A histidine, followed directly by a proline, a leucine and a valine, gives this site its character: an aromatic ring that can also hydrogen-bond, beside a greasy turn. Around it lie more hydrophobic strand residues and several acidic ones. The target is a DUF2110 family protein from the TACK group of archaea, and the binder is a nanobody. Every structure here is modelled, and every verdict on binding rests on a computed estimate of the interface, not on an experiment.

Target: MDDKLTDQEVRIIVSKCVRKDAAVLDEISEREKVILYADSLDDLRNLLSSSGVKIISEHPLVKGIVVSGEREKILRLILNDIVKEFDLVRSVRGVEHGGGERSC
Starting binder: QVQLQESGGGLVQAGGSLRLSCAGSGRGLNILAMAWFRQAPGKEREFVSSINLRNGGTVYRDSVKGRFTIARDNAANAVYLQMNSLKPEDTAVYYCAAEAYSDSEQYWGQGTQVTVSS

Computed backbone of the complex, before any changes:
Amino acid sequence: MDDKLTDQEVRIIVSKCVRKDAAVLDEISEREKVILYADSLDDLRNLLSSSGVKIISEHPLVKGIVVSGEREKILRLILNDIVKEFDLVRSVRGVEHGGGERSC
Amino acid sequence: QVQLQESGGGLVQAGGSLRLSCAGSGRGLNILAMAWFRQAPGKEREFVSSINLRNGGTVYRDSVKGRFTIARDNAANAVYLQMNSLKPEDTAVYYCAAEAYSDSEQYWGQGTQVTVSS
Repeated sequence: MDDKLTDQEVRIIVSKCVRKDAAVLDEISEREKVILYADSLDDLRNLLSSSGVKIISEHPLVKGIVVSGEREKILRLILNDIVKEFDLVRSVRGVEHGGGERSC
Repeated sequence: QVQLQESGGGLVQAGGSLRLSCAGSGRGLNILAMAWFRQAPGKEREFVSSINLRNGGTVYRDSVKGRFTIARDNAANAVYLQMNSLKPEDTAVYYCAAEAYSDSEQYWGQGTQVTVSS
């Protein structure tokens, strides 16, 4: 757990989250889908092919790929220079009053 | 199964403006992104602009930057394209497209004609 991320790695991951909120680190899990963004969809696809995460969908319009997988694998992907930004992807079903749709 | 409906096309003089609208409907409203493409006669369909409906991020084709604006409409799963300073080379059929983040398919509207006269 603490062995996996240095202070610098935490800063890198938070900087790639759109909202730059360190709480995102606790929310990355196998139960959550993550969209990874890159400058090149081809490069991102190649990175993901050997990563051990599941590709859920590819999105050329935003140069992003939605994935799910083990937390450690997702964090390692986010640290890779090919991944420029990421966001947590949640169902857009019914927002309760005061309910929190979470985004990075 | 997302269905898209474009509107707002027409004939306009060079230098003029038009606003195109696209509304999405259907079950499973998990749309990640919406976009505009265009196709002139005898040419390949080309990307114009996109918006990420989750984070608001936009992308524009270089030739329309500063002239066109894509934005989310008030209704869920709807966008508009504000087209200013129109040029004859903007003449095309404009198509709305969408991507849902639960699959890799793109969904397409029927298109709306934009004609810019000199």

Numbers run sequentially along each chain, so they are not standard antibody numbers. The histidine is the target's His59, and the turn is its Pro60, Leu61 and Val62. In the starting model, the binder's Glu99 hydrogen-bonds to His59, while its Ala33, Ala35 and Phe37 pack against Leu61. Each trial changes the current lead, which is replaced only by a design predicted to bind better.

## Trial 1: Arg54 to Phe, Tyr101 to Ile

Binder Arg54, in CDR2, forms salt bridges with target Asp87 and Glu101, and its side chain hydrogen-bonds to the backbone of Leu88 and Arg102. Binder Tyr101, in CDR3, packs on target Val89 and makes a backbone hydrogen bond to Ser57. Do Arg54 to Phe and Tyr101 to Ile make this a weaker binder of the target?

Prediction: Not weaker; far stronger, in fact. This design becomes the current lead. The pose shifts, and Phe54 has no steady contact. Ile101 keeps the backbone bond to Ser57, adds one to His59, and packs on Val66 and Val89. A compact hydrophobic side chain probably suits that patch, though the two changes came together.

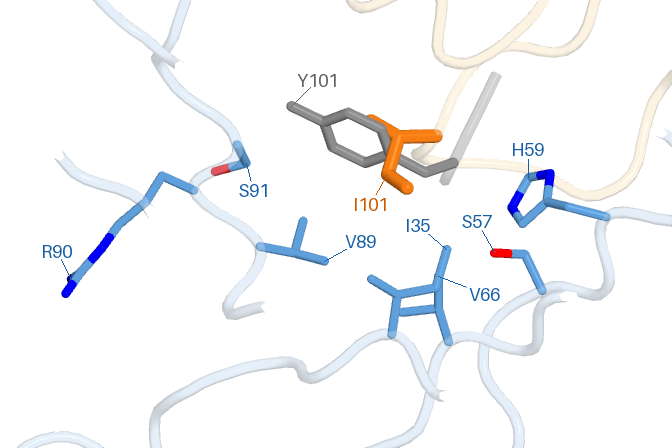
Tyr101 to Ile near target residues Ser57, His59, Val66 and Val89, with the old side chain gray, the new one orange and the target's residues blue. Only one of the repeated predictions is pictured each time, with dashes for its possible hydrogen bonds; the discussion ignores those that don't recur across predictions.

## Trial 2: Leu32 to Tyr, Phe54 to Ile

Binder Leu32, in CDR1, packs on target His59 and Val62; Phe54 still touches nothing steadily. Would Leu32 to Tyr with Phe54 to Ile leave the binder binding any differently from the current lead?

Prediction: Yes, far more weakly, so the lead stays. The model no longer settles on a trustworthy placement, leaving no new contacts to interpret. Tyrosine is larger and more polar than leucine, which may not suit the space beside His59 and Val62.

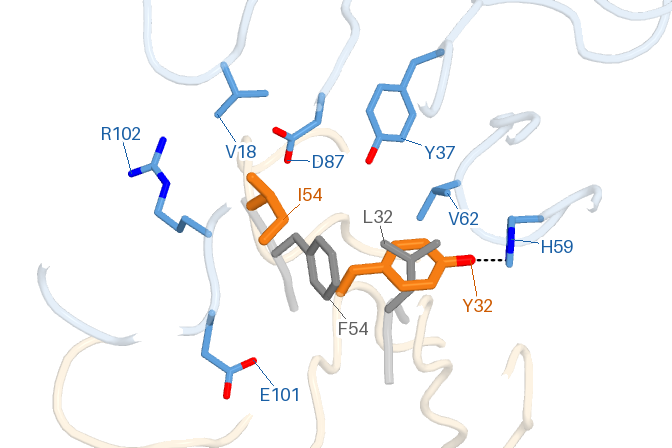
Leu32 to Tyr and Phe54 to Ile, with target residues including Tyr37, His59, Val62 and Asp87.

## Trial 3: Ser50 to Asp, Glu99 to Pro

Binder Ser50, in CDR2, just grazes target Leu61. Glu99, in CDR3, does more: its side chain hydrogen-bonds to His59 and to the backbone of Leu61, and packs on both residues. Is this a worse binder after Ser50 to Asp and Glu99 to Pro than the current lead is?

Prediction: Yes, it is expected to bind far worse, and the lead is kept. No reliable pose emerges. Proline's side chain cannot make the hydrogen bonds that Glu99 made, a likely part of the loss, though Ser50 changed too.

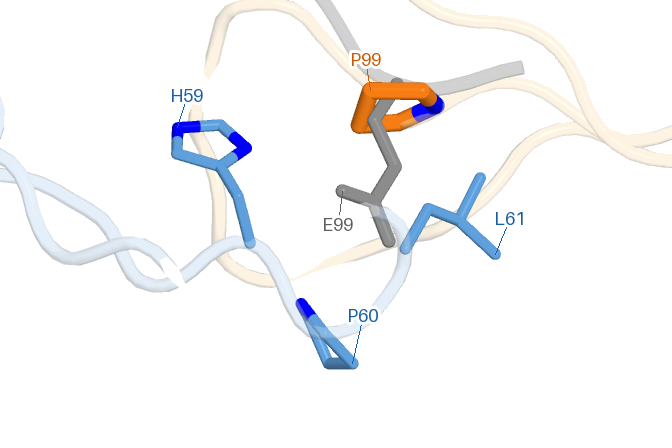
Glu99 to Pro, laid onto the earlier design's pose, near target His59, Pro60 and Leu61.

## Trial 4: Leu29 to Tyr, Phe54 to Trp, Ala98 to Val

In the current lead, binder Leu29 and Phe54 have no steady contact, and Ala98, in CDR3, only brushes target Leu61. Suppose Leu29 to Tyr, Phe54 to Trp and Ala98 to Val were introduced. What would happen to binding?

Prediction: It would probably weaken, so the lead stands. The pose shifts. Tyr29 skims Val95 and Glu96, Trp54 packs on Val89, Val98 loses its touch on Leu61, and the binder's Asn30 now packs on Val92. The contacts don't explain the result: more aromatic surface is engaged, yet the prediction is poorer.

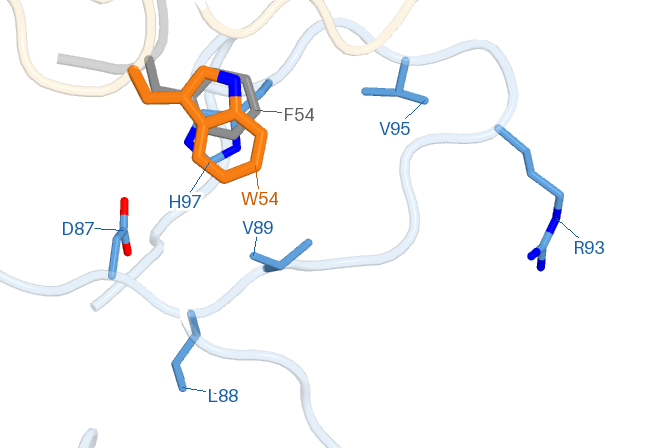
Phe54 to Trp, with target residues including Asp87, Leu88, Val89 and Arg93.

## Trial 5: Ile31 to Tyr, Ala100 to Asn

Binder Ile31, in CDR1, has no steady contact, and Ala100, in CDR3, lightly touches target His59. Assume Ile31 to Tyr and Ala100 to Asn were introduced. Is binding predicted to drop?

Prediction: Yes, predicted to drop, and the lead is unchanged. Tyr31 still finds no steady partner and Asn100 still only skims His59, while the binder's Ile101 gains packing on Val92. Nothing in these contacts accounts for the decline.

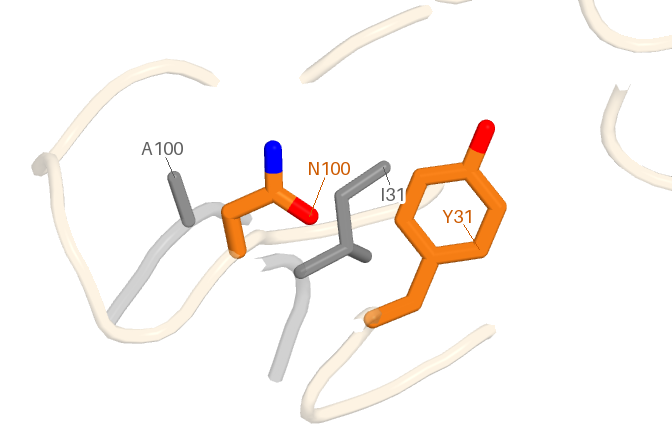
Ile31 to Tyr and Ala100 to Asn, with no target residue close enough to be drawn.

## Trial 6: Ala100 to Leu, Asp103 to Glu

Both positions are in CDR3. Binder Ala100 lightly touches target His59, and Asp103 lightly touches Ser57 and His59. Do Ala100 to Leu and Asp103 to Glu make this a weaker binder of the target?

Prediction: Not weaker; stronger, and this design becomes the current lead. Leu100 and Glu103 keep the same light contacts. The difference shows next door, where the unchanged Ser102 hydrogen-bonds to Lys33 and, through its backbone, to Ser57. Those added polar contacts may help, but neither change can be credited alone.

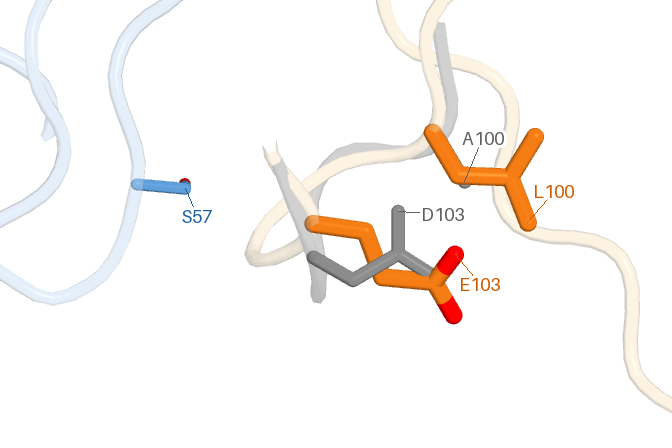
Ala100 to Leu and Asp103 to Glu near target Ser57.

## Trial 7: Glu99 to Phe, Glu103 to Leu

Binder Glu99 still hydrogen-bonds to target His59 and to the backbone of Leu61, packing on both. Glu103 lightly touches Ser57 and His59. Would Glu99 to Phe with Glu103 to Leu leave the binder binding any differently from the current lead?

Prediction: Yes, far more weakly; the lead remains. The modelled pose is not dependable. Phenylalanine has bulk but cannot replace the hydrogen bonds of Glu99's side chain, a probable cost, although Glu103 changed as well.

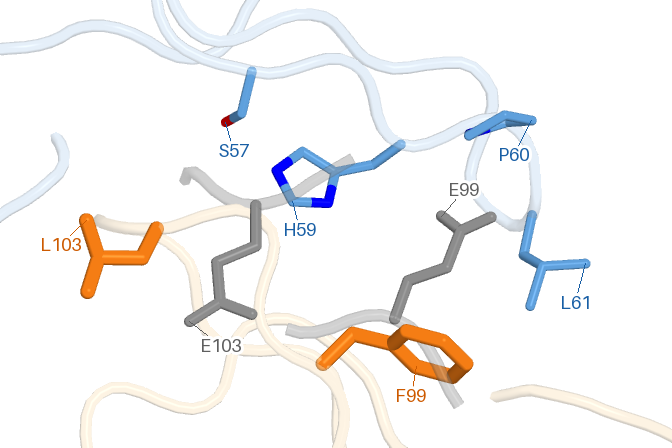
Glu99 to Phe and Glu103 to Leu near target Ser57, His59, Pro60 and Leu61.

## Trial 8: Leu53 to Met, Ser102 to Gly, Ser104 to Asn

Binder Leu53, in CDR2, has no steady contact. In CDR3, Ser102 hydrogen-bonds to target Lys33 and, through its backbone, to Ser57; the Ser104 side chain hydrogen-bonds to the backbone of Glu58. Is this a worse binder after Leu53 to Met, Ser102 to Gly and Ser104 to Asn than the current lead is?

Prediction: No, it is expected to bind better, and it takes over as the current lead. Met53 grazes Gly100. Gly102 keeps the backbone bond but loses Lys33, and Asn104 keeps the bond to Glu58. Meanwhile the unchanged Phe54 now packs on Ile35, Asp87 and Val89. That extra packing may outweigh the lost bond, but the three changes can't be separated.

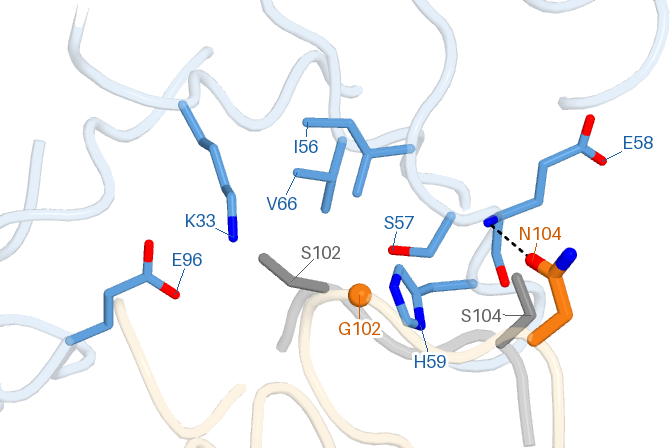
Ser102 to Gly and Ser104 to Asn, with target residues including Lys33, Ser57, Glu58 and His59.

## Trial 9: Leu29 to Phe, Ile101 to Pro, Asn104 to Ser

Binder Leu29 has no steady contact. Ile101 packs on target Ile35, Val66 and Val89, and Asn104 hydrogen-bonds to the backbone of Glu58. Suppose Leu29 to Phe, Ile101 to Pro and Asn104 to Ser were introduced. What would happen to binding?

Prediction: It would probably weaken greatly, so the lead holds. Phe29 only grazes Val92, Pro101 keeps just Val89, and Ser104 merely skims Ile56, Ser57 and Glu58. Asn55 gains a hydrogen bond to Glu85, but Asn30 loses one to the backbone of Gly98, and Phe54 no longer packs on Ile35 or Asp87. The shrunken hydrophobic contact is a likely contributor.

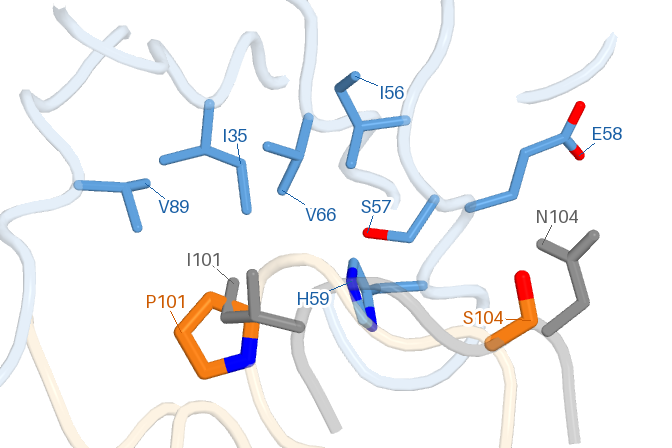
Ile101 to Pro and Asn104 to Ser, with target residues including Ile35, Glu58, Val66 and Val89.

## Trial 10: Leu32 to Val, Ser50 to Met, Glu99 to Lys

Binder Leu32 now packs on target Ile35, His59 and Val62. Ser50 grazes Leu61, and Glu99 holds His59 and Leu61 as before. Assume Leu32 to Val, Ser50 to Met and Glu99 to Lys were introduced. Is binding predicted to drop?

Prediction: Yes, predicted to drop steeply; the lead stays. The model gives no placement worth reading for contacts. Lysine reverses the charge of Glu99, which probably disrupts its bonding, but three changes share the result.

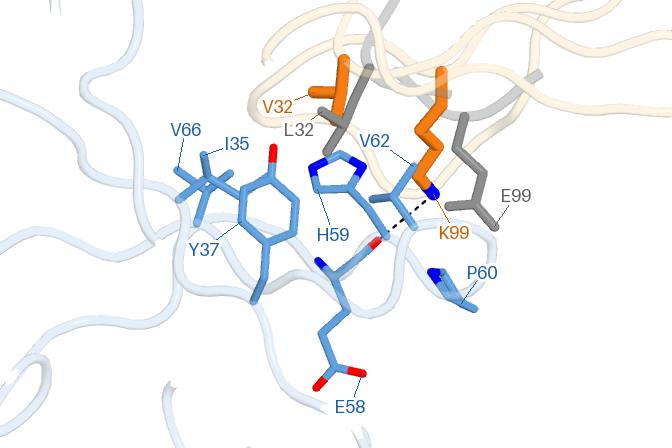
Leu32 to Val and Glu99 to Lys, with target residues including Ile35, His59, Pro60 and Val62.

## Trial 11: Leu32 to Ala, Glu99 to Asp

The same two anchors are in play: binder Leu32 on target Ile35, His59 and Val62, and Glu99 on His59 and Leu61. Do Leu32 to Ala and Glu99 to Asp make this a weaker binder of the target?

Prediction: Yes, a far weaker binder, and the lead is kept. The pose shifts. Ala32 only skims His59 and Val62. Asp99 still packs on His59 and Leu61 and bonds to the Leu61 backbone, but loses its hydrogen bond to His59. Asn30's bond to Gly98 and Phe54's packing on Asp87 and Val89 also go. Both new side chains are shorter, and probably reach too little.

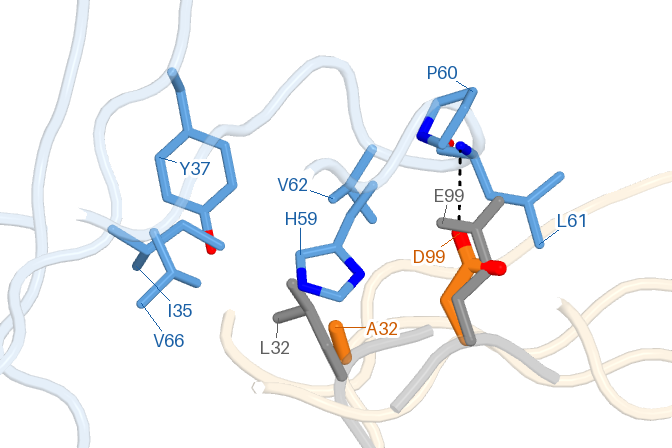
Leu32 to Ala and Glu99 to Asp, with target residues including Ile35, His59, Leu61 and Val62.

## Trial 12: Asn52 to Ile, Asn55 to Lys, Ile101 to Arg

In CDR2, binder Asn52 hydrogen-bonds to target Tyr37 and packs on Val62, and Asn55 hydrogen-bonds to Asp87. In CDR3, Ile101 packs on Ile35, Val66 and Val89. Would Asn52 to Ile, Asn55 to Lys and Ile101 to Arg leave the binder binding any differently from the current lead?

Prediction: Yes, far more weakly, and the lead is unchanged. No believable pose remains. A charged arginine is likely a poor match for the hydrophobic patch that held Ile101, though the asparagine changes may matter equally.

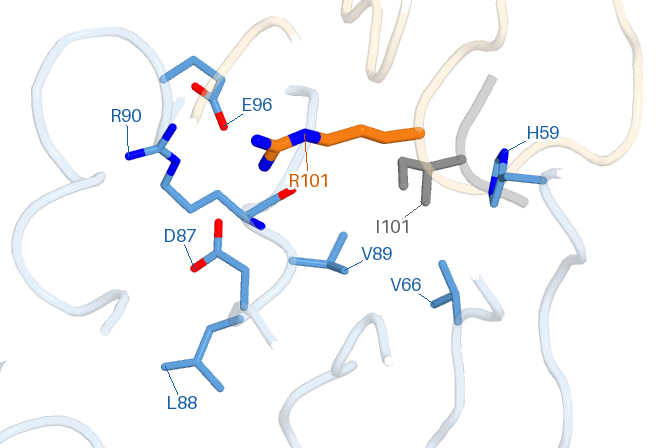
Ile101 to Arg, with target residues including His59, Val66, Asp87 and Val89.

## Trial 13: Phe54 to Arg, Leu100 to Ala

Binder Phe54 packs on target Ile35, Asp87, Val89, Gly98 and Ser103, while Leu100 lightly touches Ser57 and His59. Is this a worse binder after Phe54 to Arg and Leu100 to Ala than the current lead is?

Prediction: Yes, it is expected to bind worse, so the lead stands. Arg54 forms a salt bridge with Asp87 and bonds to the backbone of Leu88; Ala100 touches only His59. Asn55 swaps Asp87 for Glu85, Gly102 gains a backbone bond to His59, Asn30 loses Gly98, and Ile101 loses Val66. The new salt bridge may not repay the lost hydrophobic packing.

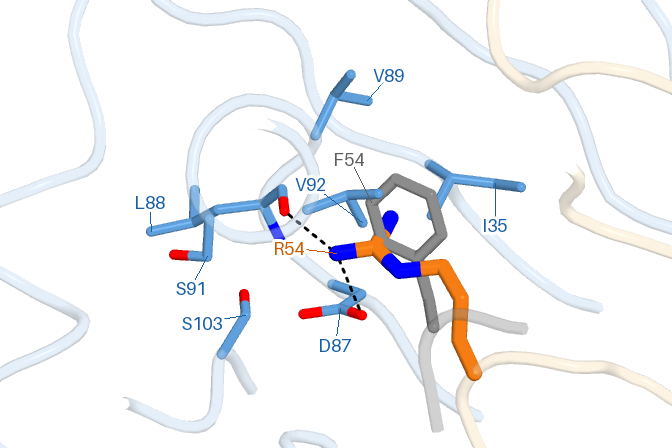
Phe54 to Arg, with target residues including Ile35, Asp87, Leu88 and Val89.

## Trial 14: Ala35 to Gly, Asn55 to Tyr

Binder Ala35, in CDR1, packs on target Leu61, and Asn55 hydrogen-bonds to Asp87. Suppose Ala35 to Gly and Asn55 to Tyr were introduced. What would happen to binding?

Prediction: It would probably weaken; the lead remains. Gly35 barely meets Leu61, and Tyr55 packs on Tyr37 instead of bonding to Asp87. Asn30 packs on Arg93 but loses Gly98, Ser50 packs on Leu61, and Phe54 trades Ile35 and Asp87 for Val92. Glycine has no side chain to fill the space against Leu61, a possible part of the cost.

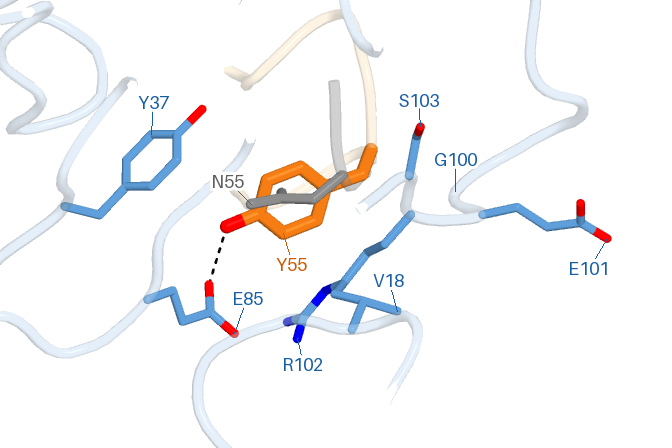
Asn55 to Tyr, with target residues including Tyr37, Glu85, Gly100 and Glu101.

## Trial 15: Leu29 to Val, Met53 to Gln, Ile101 to Val

Binder Leu29 has no steady contact, Met53 grazes target Gly100, and Ile101 packs on Ile35, Val66 and Val89. Assume Leu29 to Val, Met53 to Gln and Ile101 to Val were introduced. Is binding predicted to drop?

Prediction: Yes, predicted to drop sharply, and the lead is kept. The pose shifts. Val29 and Gln53 make no steady contact, and Val101 keeps only Val89. Gly102 gains a backbone bond to His59, but Asn30 loses Gly98 and Phe54 loses Ile35 and Asp87. Valine is slightly smaller than isoleucine, which may leave the patch less well covered.

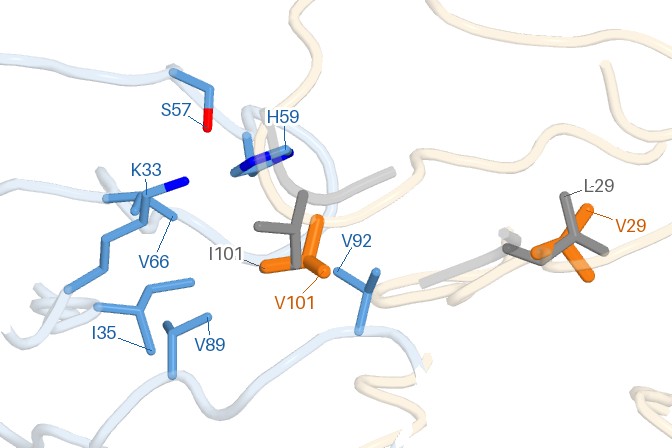
Leu29 to Val and Ile101 to Val, with target residues including Ile35, Val66, Val89 and Val92.

## Trial 16: Gly102 to Asn, Asn104 to Leu

Binder Gly102 makes a backbone hydrogen bond to target Ser57, and the Asn104 side chain bonds to the backbone of Glu58. Do Gly102 to Asn and Asn104 to Leu make this a weaker binder of the target?

Prediction: Yes, a far weaker binder, so the lead does not change. Asn102 keeps the bond to Ser57, packs on Lys33 and Ile56, and bonds to Glu96. Leu104 packs on Ser57 but gives up the bond to Glu58, as its hydrocarbon side chain must. Asn30 loses Gly98, and Phe54 loses Ile35 and Asp87. The lost polar contacts may outweigh the new ones.

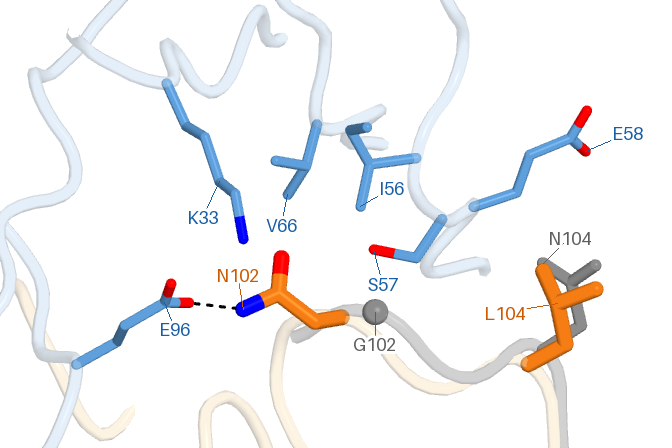
Gly102 to Asn and Asn104 to Leu, with target residues including Lys33, Ser57, Glu58 and Glu96.

## What this target wants from a binder

The best design overall is the one from Trial 8, predicted to bind far better than the start.

Final binder: QVQLQESGGGLVQAGGSLRLSCAGSGRGLNILAMAWFRQAPGKEREFVSSINMFNGGTVYRDSVKGRFTIARDNAANAVYLQMNSLKPEDTAVYYCAAELIGENEQYWGQGTQVTVSS

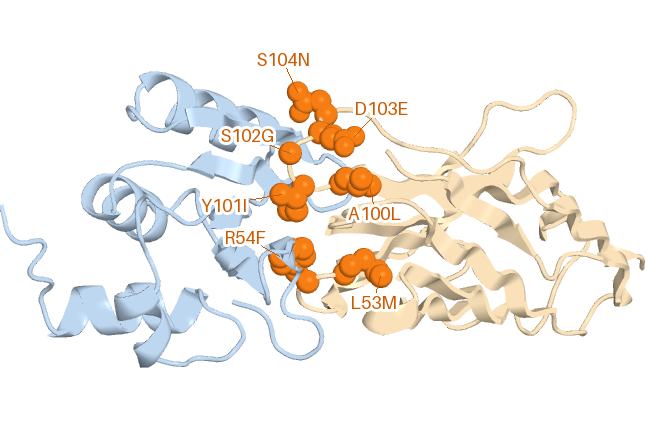
The whole final complex, with the target pale blue, the binder pale orange, and the side chains that differ from the start as orange spheres.

The predictions favor a binder that grips His59 and Leu61 while covering the hydrophobic strands beside them. At 99, they favor glutamate: proline, phenylalanine, lysine and even aspartate all came out far weaker. At 32, they favor leucine over tyrosine, valine or alanine. At 101, isoleucine suits Ile35, Val66 and Val89 better than proline, arginine or valine. Every one of these replacements was tried alongside others, so the pattern is suggestive, not proof.

Position 54 appears to want phenylalanine, packed on Ile35 and Val89; isoleucine, tryptophan and arginine all appeared in weaker designs. Polar side chains look useful at 52, 55 and 104, where asparagine bonds to Tyr37, Asp87 and the Glu58 backbone. Small alanines at 33 and 35 pack on Leu61, though 33 was never varied.

What to avoid, on these predictions, is shortening or replacing the anchors at 32 and 99, placing charge in the hydrophobic patch under 101, and assuming that a new contact means better binding. Several weaker designs gained contacts while losing the packing of Phe54 or the bond from Asn30 to Gly98.